Engineer: The target is an acyl-CoA synthetase/acetyltransferase from Enterobacterales, possibly just one domain, and the binder is an 83-residue minibinder.

Target: MSQRGLEALLRPKSIAVIGASDKVGRAGTTMMKNLLSGGFNGPVFPVNPTRNSVSGVFTYPSIDKLPQVPDLAIICTHHRRNLELLEQLGQSGCKAVIVLSAQSEQFQAIKTLCQQYHIRLLGPNSLGLLAPWQGLNASFSPLPVKKRQIGIYLTISSSS

Starting binder: NRDHLQEAMLVVFIFFAEDPNASPDSVEADAVAYAKRQGLDVSDDVIKQMVAVAAKFVHEPPTLENSRKENAAANEFIARVAQ

The two are predicted to dock like this:
């Protein structure tokens, strides 16, 4: 696991949200809300193939259309896209990824891809990461967060 | 130095999340190395205690409720050390 990936996960300067949404109940909606309201001071790149904007931010249709390689990418899409997206992110040079959900059958393939591309992975089956002293609420939690609270969030599996 | 304590604790959580079967000694060594590289003002002894806090939860099912318990224990530990 690369040292740069750990720094990108904990101190990202830019974040892509893959599967960003404005639809109530979607993980991408909660993530966008938390990132923007949590005081993150870097650019946030919503990725959505069909929407022109999410939460008032211009979207990008795909990873290859991003204006720069993000330090941190957050995968909020259906788990069937995990391996495809990790391959694309790895080829782009992204060093840190949060994966919301995966089926257990994917776990080894995800680990292998992250090792191959030196991606620092939080997940699969993570509700994200909370580092509010850096203005970073990269969590899927809908609850308010106190400035000095820290956390990571794990879950058994979204597919079960 | 509360920010440094928070970051070191989060790093310990990440290392156990990546490998729940990691030995406490190996997680401690990796966290100490990270803290030195980043210039975190956190002693090796405090990092050892952080590892002990996190290790209590590594055998628990990875549920949202257990994550909240782990986070609360970590925040309580940090508050005590930061006094």
């Amino acid at each position: 696991m690369s040292q740069r990936g750990l720094e990108a996960l904990l101190r990202p300067k830019s974040i892509a949200v893959i599967g960003a949404s404005d639809k109530v109940g979607r993980a991408g909606t909660t993530m966008m809300k938390n990132l923007l309201s949590g005081g993150f001071n870097g650019p946030v790149f919503p990725v959505n193939p069909t929407r022109n904007s999410v939460s008032g931010v211009f979207t990008y249709p795909s990873i290859d259309k991003l204006p720069q390689v993000p330090d941190l990418a957050i995968i909020c899409t259906h788990h069937r896209r995990n391996l495809e997206l990790l391959e694309q992110l790895g080829q782009s040079g992204c060093k840190a990824v949060i994966v919301l959900s995966a089926q257990s059958e994917q776990f080894q393939a995800i680990k292998t891809l992250c090792q191959q591309y030196h991606i620092r992975l939080l997940g699969p089956n993570s509700l994200g990461l909370l580092a509010p002293w850096q203005g970073l609420n990269a969590s899927f939690s809908p609850l308010p967060v106190k400035k000095r609270q820290i956390g990571i969030y794990l879950t058994i599996s979204s597919s079960s | 130095n509360r920010d440094h304590l928070q970051e070191a604790m989060l790093v310990v959580f990440i290392f156990f999340a990546e490998d729940p079967n990691a030995s406490p000694d190996s997680v401690e060594a990796d966290a100490v190395a990270y803290a030195k590289r980043q210039g975190l003002d956190v002693s090796d002894d405090v990092i050892k205690q952080m590892v002990a806090v996190a290790a209590k939860f590594v055998h628990e099912p990875p549920t949202l409720e257990n994550s909240r318990k782990e986070n609360a224990a970590a925040n309580e530990f940090i508050a005590r050390v930061a006094q």

What is the site like?

Analyst: It combines hydrophobic helix and strand surfaces, including target Leu6, Leu10, Trp133, Ile150 and Ile152, with the positively charged Arg11, Arg120 and Arg148. All structures and binding outcomes here are computed, not measured.

Engineer: The first trial makes Asp3Met and Gln38Asp in the binder. Asp3 rests on target Trp133, and Gln38 hydrogen-bonds to target Arg11. What is the predicted effect?

Analyst: None, essentially. Met3 still touches target Trp133. Asp38 forms a salt bridge with target Arg11 but sits near target Glu7, so attraction and repulsion may cancel. The starting design remains the template, our best so far.

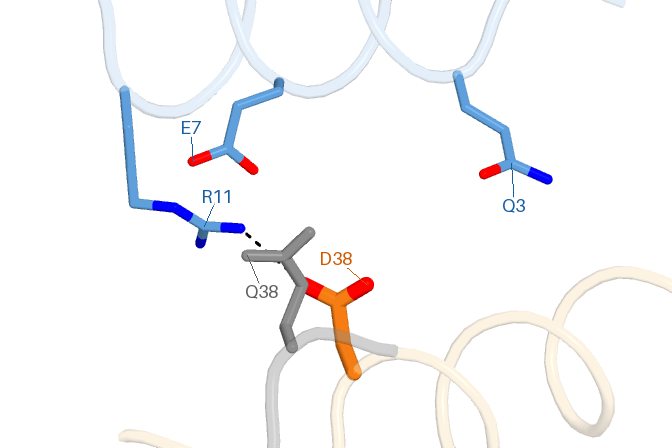
Gln38Asp near target Glu7 and Arg11, with the old side chain gray, the new one orange and target residues blue. In every panel, a dashed line is a polar contact in that particular model; the discussion ignores those that don't recur across predictions.

Engineer: Next come Glu7Lys, Glu18Arg and Leu64Met. The glutamates pair with target Arg11 and Arg120 respectively, while Leu64 grazes target Leu127 and Tyr153. Tighter or looser than the template?

Analyst: Far looser, by prediction, with no reliable pose. Positive charges facing arginines are plausible culprits, though no mutation is isolated.

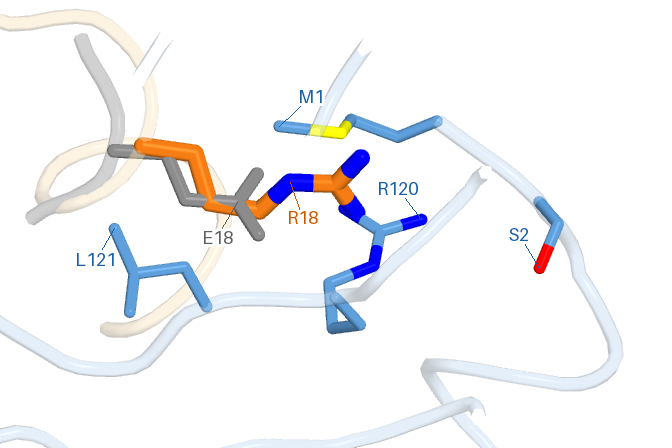
Glu18Arg overlaid on the template's pose, near target Arg120.

Engineer: Would Ile14Ala help or hurt? Ile14 lies against target Leu6, Leu9 and Leu10.

Analyst: Hurt, in the model. The binder shifts, and Ala14 meets target Arg120 instead. Alanine is probably too small to fill the space among the leucines.

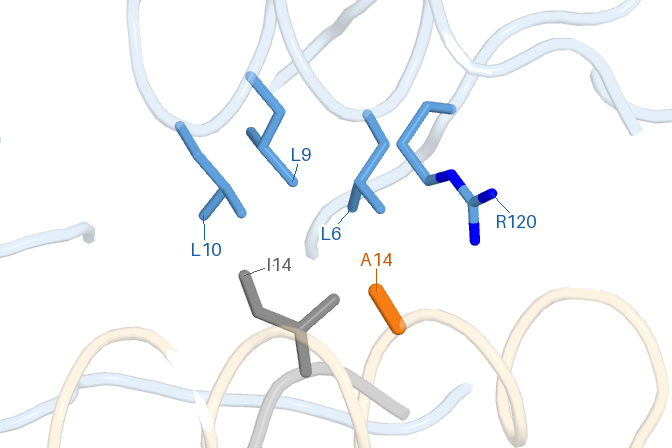
Ile14Ala with target Leu6, Leu9, Leu10 and Arg120.

Engineer: How do Asp3Leu, Val11Ile and Ala74Ile stack up? Asp3 touches target Trp133, Val11 skims target Leu6 and Leu10, and Ala74 skims target Ile150.

Analyst: Far behind the template in predicted binding. The new side chains meet target Trp133, Leu6 and Ile150 respectively, but binder contacts with target Gln3 and Arg11 are lost. Added bulk may disturb the fit.

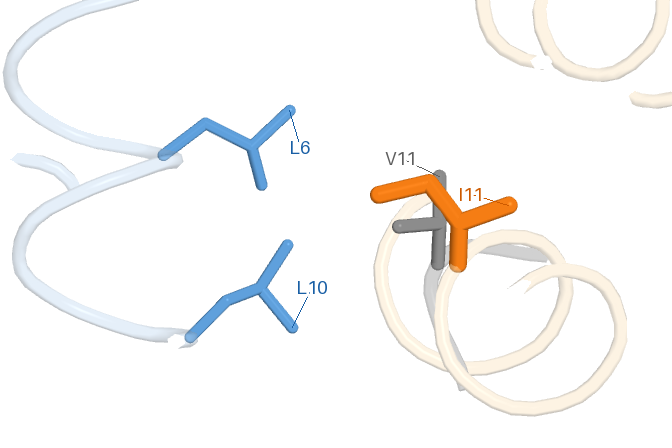
Val11Ile beside target Leu6 and Leu10.

Engineer: Gln6 lies on target Trp133 and Ile150 and hydrogen-bonds to the Arg148 backbone. Would binding suffer with Gln6Glu?

Analyst: No, it is predicted to improve. Glu6 keeps that packing, reaches target Pro132 and forms a salt bridge with target Arg148, as binder Asp3 now does too. Adding charge at the same length probably explains the gain. This becomes the template.

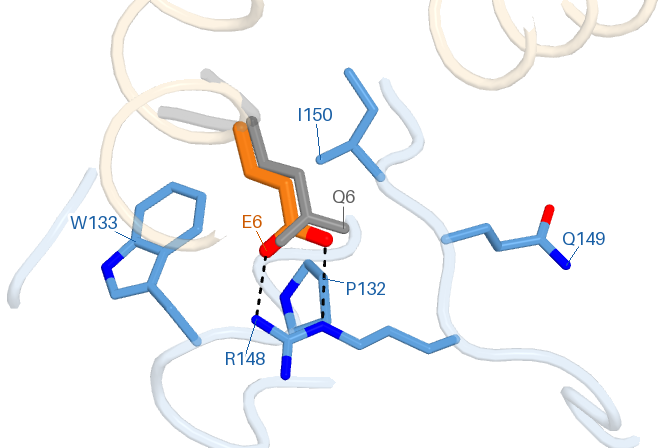
Gln6Glu among target Pro132, Trp133, Arg148 and Ile150.

Engineer: Should Ile14Arg be avoided? Ile14 now contacts target Leu6, Leu10 and Ile152.

Analyst: Yes, predicted binding drops sharply, and no dependable pose emerges. Burying a charge in this hydrophobic patch is likely costly.

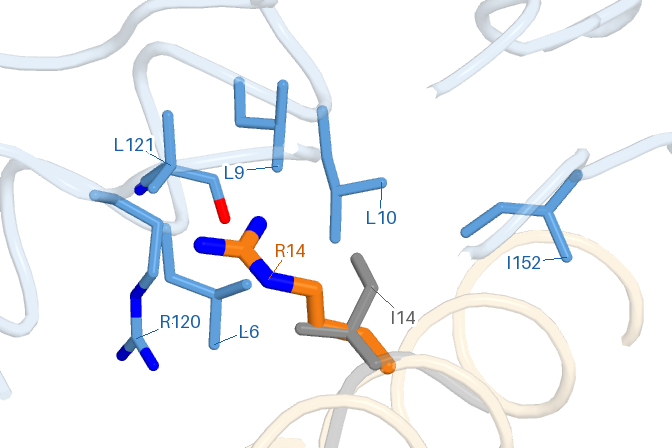
Ile14Arg overlaid on the template's pose, near target Leu6, Leu10 and Ile152.

Engineer: Take Asp3Gln, Glu6Asp and Phe13Leu. Both acids pair with target Arg148, and Phe13 rests on target Ile152. Your prediction?

Analyst: Decline. Leu13 still meets target Ile152, but both salt bridges disappear. Gln3 is uncharged and Asp6 may be too short, though the blame cannot be divided.

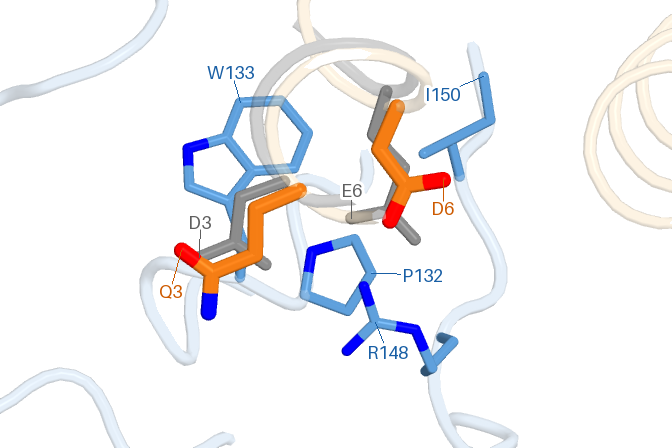
Glu6Asp and Asp3Gln near target Trp133 and Arg148.

Engineer: Is Glu6Ala alone tighter or looser? Glu6 touches target Pro132, Trp133, Ile150 and Arg148.

Analyst: Looser, as modelled. Ala6 retains only target Trp133, and binder Asp3 also loses its salt bridge. Both reach and charge seem to matter here.

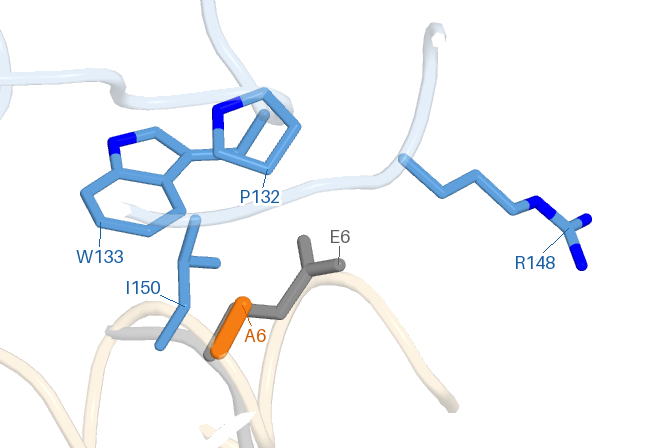
Glu6Ala with target Pro132, Trp133, Arg148 and Ile150.

Engineer: Val58, in the binder's third helix, has no lasting target contact. Would Val58Arg help or hurt?

Analyst: It is expected to hurt. Arg58 makes no lasting contact either, so the interface offers no clear explanation.

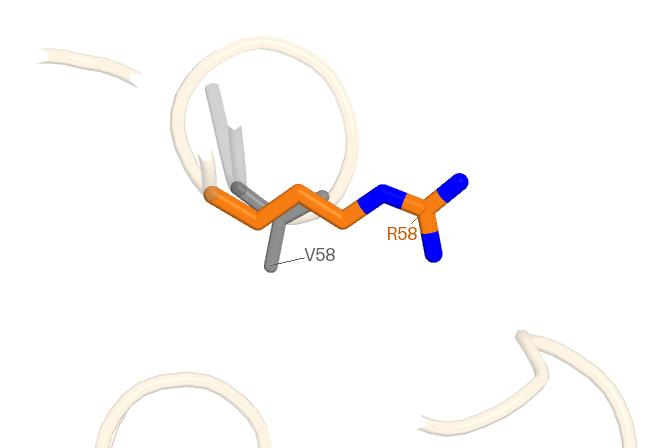
Val58Arg, with no target residue close enough to draw.

Engineer: Now Leu10Met and Ala74Gly. Binder Leu10 contacts target Leu10, Ala131, Trp133, Ile150 and Ile152, while Ala74 brushes target Ile150. How does the pair compare?

Analyst: Ahead in predicted binding, so both enter the template. Met10 lies against target Trp133, Gly151 and Ile152, Gly74 makes no steady contact, and binder Phe13 gains target Ile150. Flexible methionine may fit better, or glycine may make room.

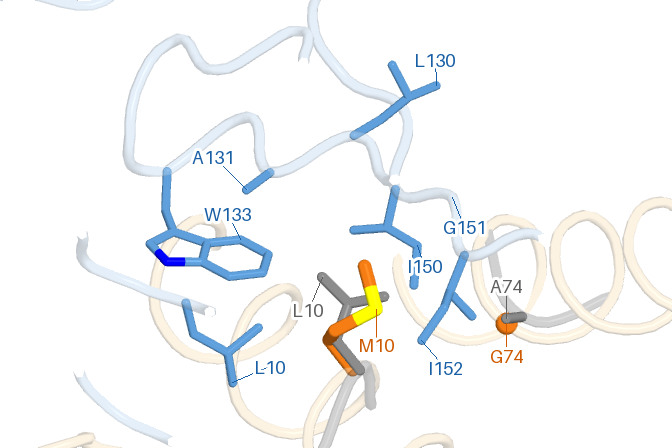
Leu10Met and Ala74Gly near target Trp133, Ile150, Gly151 and Ile152.

Engineer: Would binding suffer with Glu6Tyr, Phe13Trp and Ile78Trp? All three current residues touch target Ile150, and Glu6 pairs with target Arg148.

Analyst: Yes, predicted binding suffers badly, and the pose is uncertain. Larger rings may crowd target Ile150, and tyrosine lacks the charge for that salt bridge.

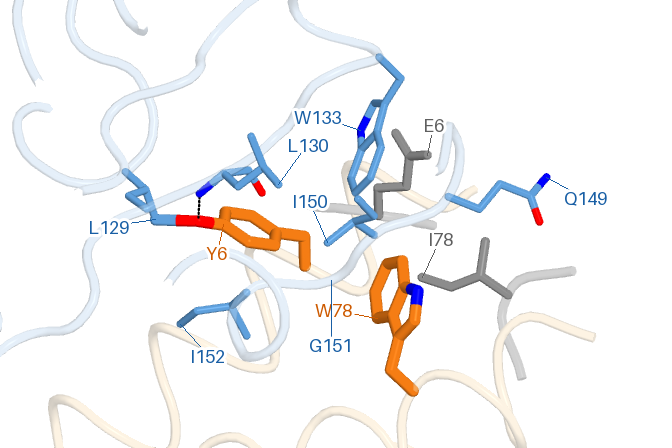
Glu6Tyr and Ile78Trp near target Trp133 and Ile150.

Engineer: Should we avoid Glu7Asp, Phe15Trp and Pro62Ala? Binder Glu7 pairs with target Arg11, Phe15 rests on target Leu6, and Pro62 lightly touches target Leu154 through Ile156.

Analyst: As a set, yes, since predicted binding drops. Yet Asp7 keeps the salt bridge, Trp15 adds target Met1, Ser2 and Gln3, and Ala62 meets target Ile156. Binder Met10 loses target Ile152, but the contacts don't settle the cause.

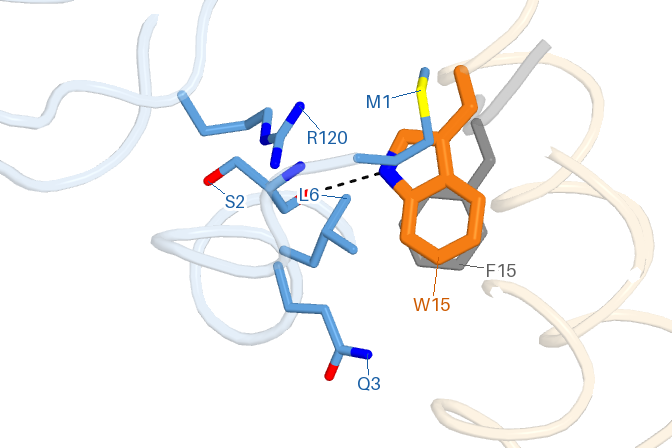
Phe15Trp with target Met1, Ser2, Gln3 and Leu6.

Engineer: Neither Ala33 nor Ala72 steadily touches the target. What change is predicted for Ala33Lys with Ala72Lys?

Analyst: Negligible. Lys33 just grazes target Gln3 and Lys72 stays clear, so both probably face mostly solvent. The template stands.

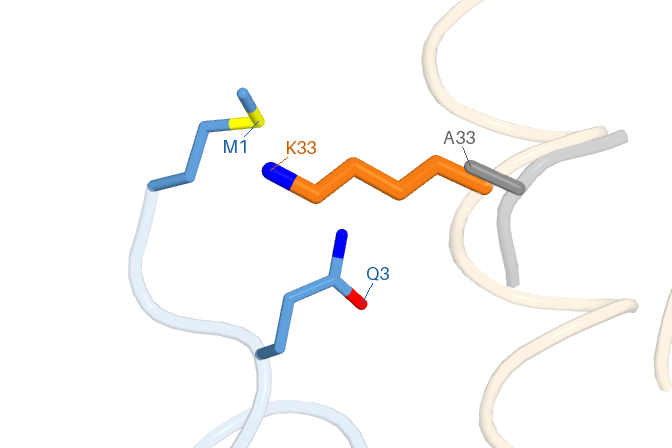
Ala33Lys near target Met1 and Gln3.

Engineer: Glu6Gln and Met10Leu restore starting residues. Glu6 pairs with target Arg148, and Met10 touches target Trp133, Gly151 and Ile152. Tighter or looser?

Analyst: Much looser, by prediction. Gln6 returns to the backbone hydrogen bond, both salt bridges to target Arg148 vanish, and binder Leu10 lacks the target Gly151 contact. Gly74 alone evidently cannot sustain the earlier gains.

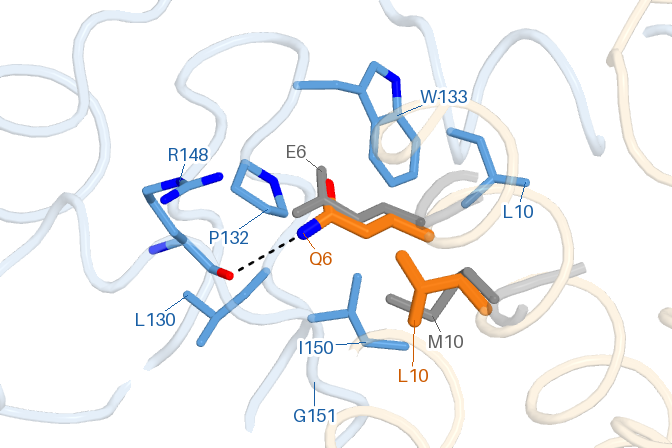
Met10Leu and Glu6Gln near target Trp133, Arg148 and Gly151.

Engineer: Would Glu18Pro and Asn75Gln help or hurt? Glu18 pairs with target Arg120, while Asn75 touches target Gln149 and hydrogen-bonds to the Ile150 backbone.

Analyst: Hurt greatly, in the model. The pose shifts and both new residues make only glancing contact. Proline removes the charge and may distort the first helix, while glutamine may be too long for the hydrogen bond.

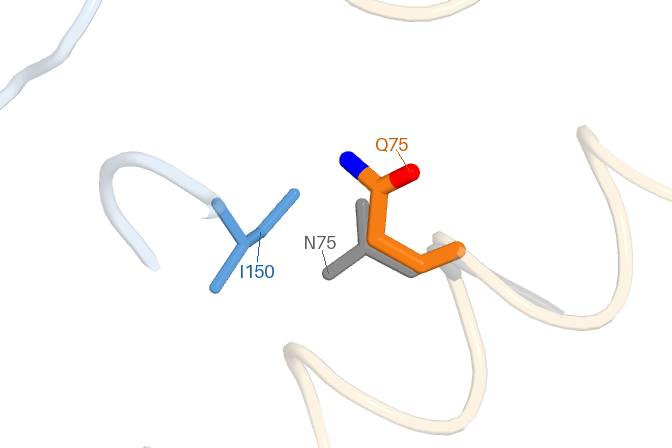
Asn75Gln near target Ile150, with the old binder overlaid on the new pose.

Engineer: How do Val11Ala, Ser26Ala and Ala33Lys stack up? Val11 skims target Leu6 and Leu10, and the others lack steady contacts.

Analyst: Ahead in predicted binding, and all are kept. Ala11 still skims those leucines, Ala26 stays clear, and Lys33 rests on target Gln3. Binder Met10 gains target Leu10, Leu129 and Ile150. A smaller residue at 11 may let the helix settle, but no mutation is isolated.

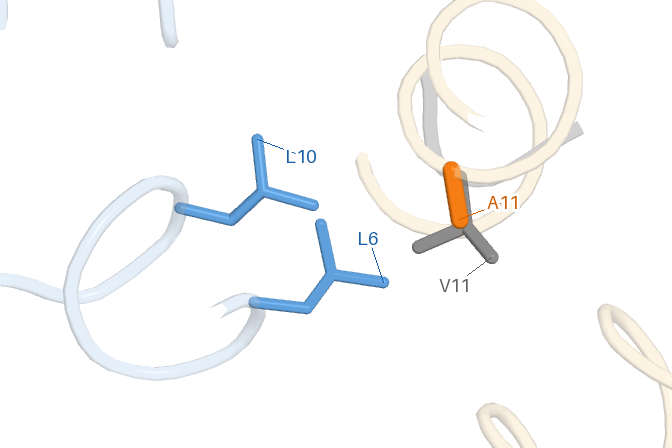
Val11Ala beside target Leu6 and Leu10.

Engineer: Which design is best overall?

Analyst: That last one, carrying Gln6Glu, Leu10Met, Val11Ala, Ser26Ala, Ala33Lys and Ala74Gly. Its modelled interface is confident, and its predicted binding far exceeds the start's.

Final binder: NRDHLEEAMMAVFIFFAEDPNASPDAVEADAVKYAKRQGLDVSDDVIKQMVAVAAKFVHEPPTLENSRKENAAGNEFIARVAQ

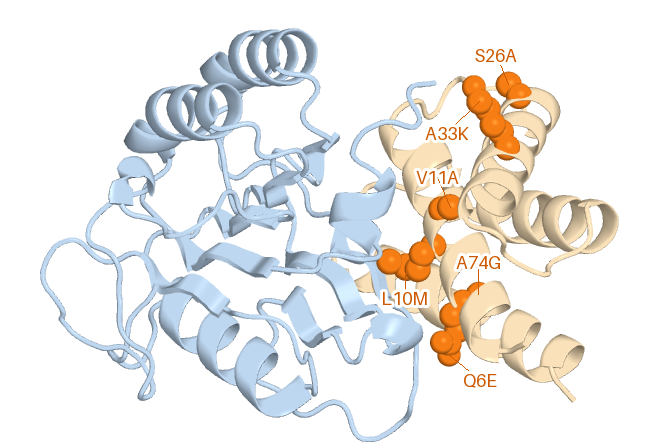
The final complex, with the target pale blue, the binder pale orange and changed side chains as orange spheres.

Engineer: So what does this target want from a binder?

Analyst: The predictions favor acids facing its arginines: Glu6 with Asp3 at target Arg148, Glu7 at target Arg11 and Glu18 at target Arg120. They favor hydrophobic Met10, Phe13 and Ile14 over the patch spanning target Leu6, Leu10, Ile150 and Ile152. The best design also retains Ser67, Asn71 and Asn75, which hydrogen-bond to the target's backbone.

They disfavor losing glutamate at binder position 6, shrinking or charging Ile14, and putting arginine at 58. More tentatively, because the mutations came in groups, they favor small residues at 11 and 74 and argue against positive charges at 7 and 18, proline at 18, a longer side chain at 75 and larger rings around target Ile150.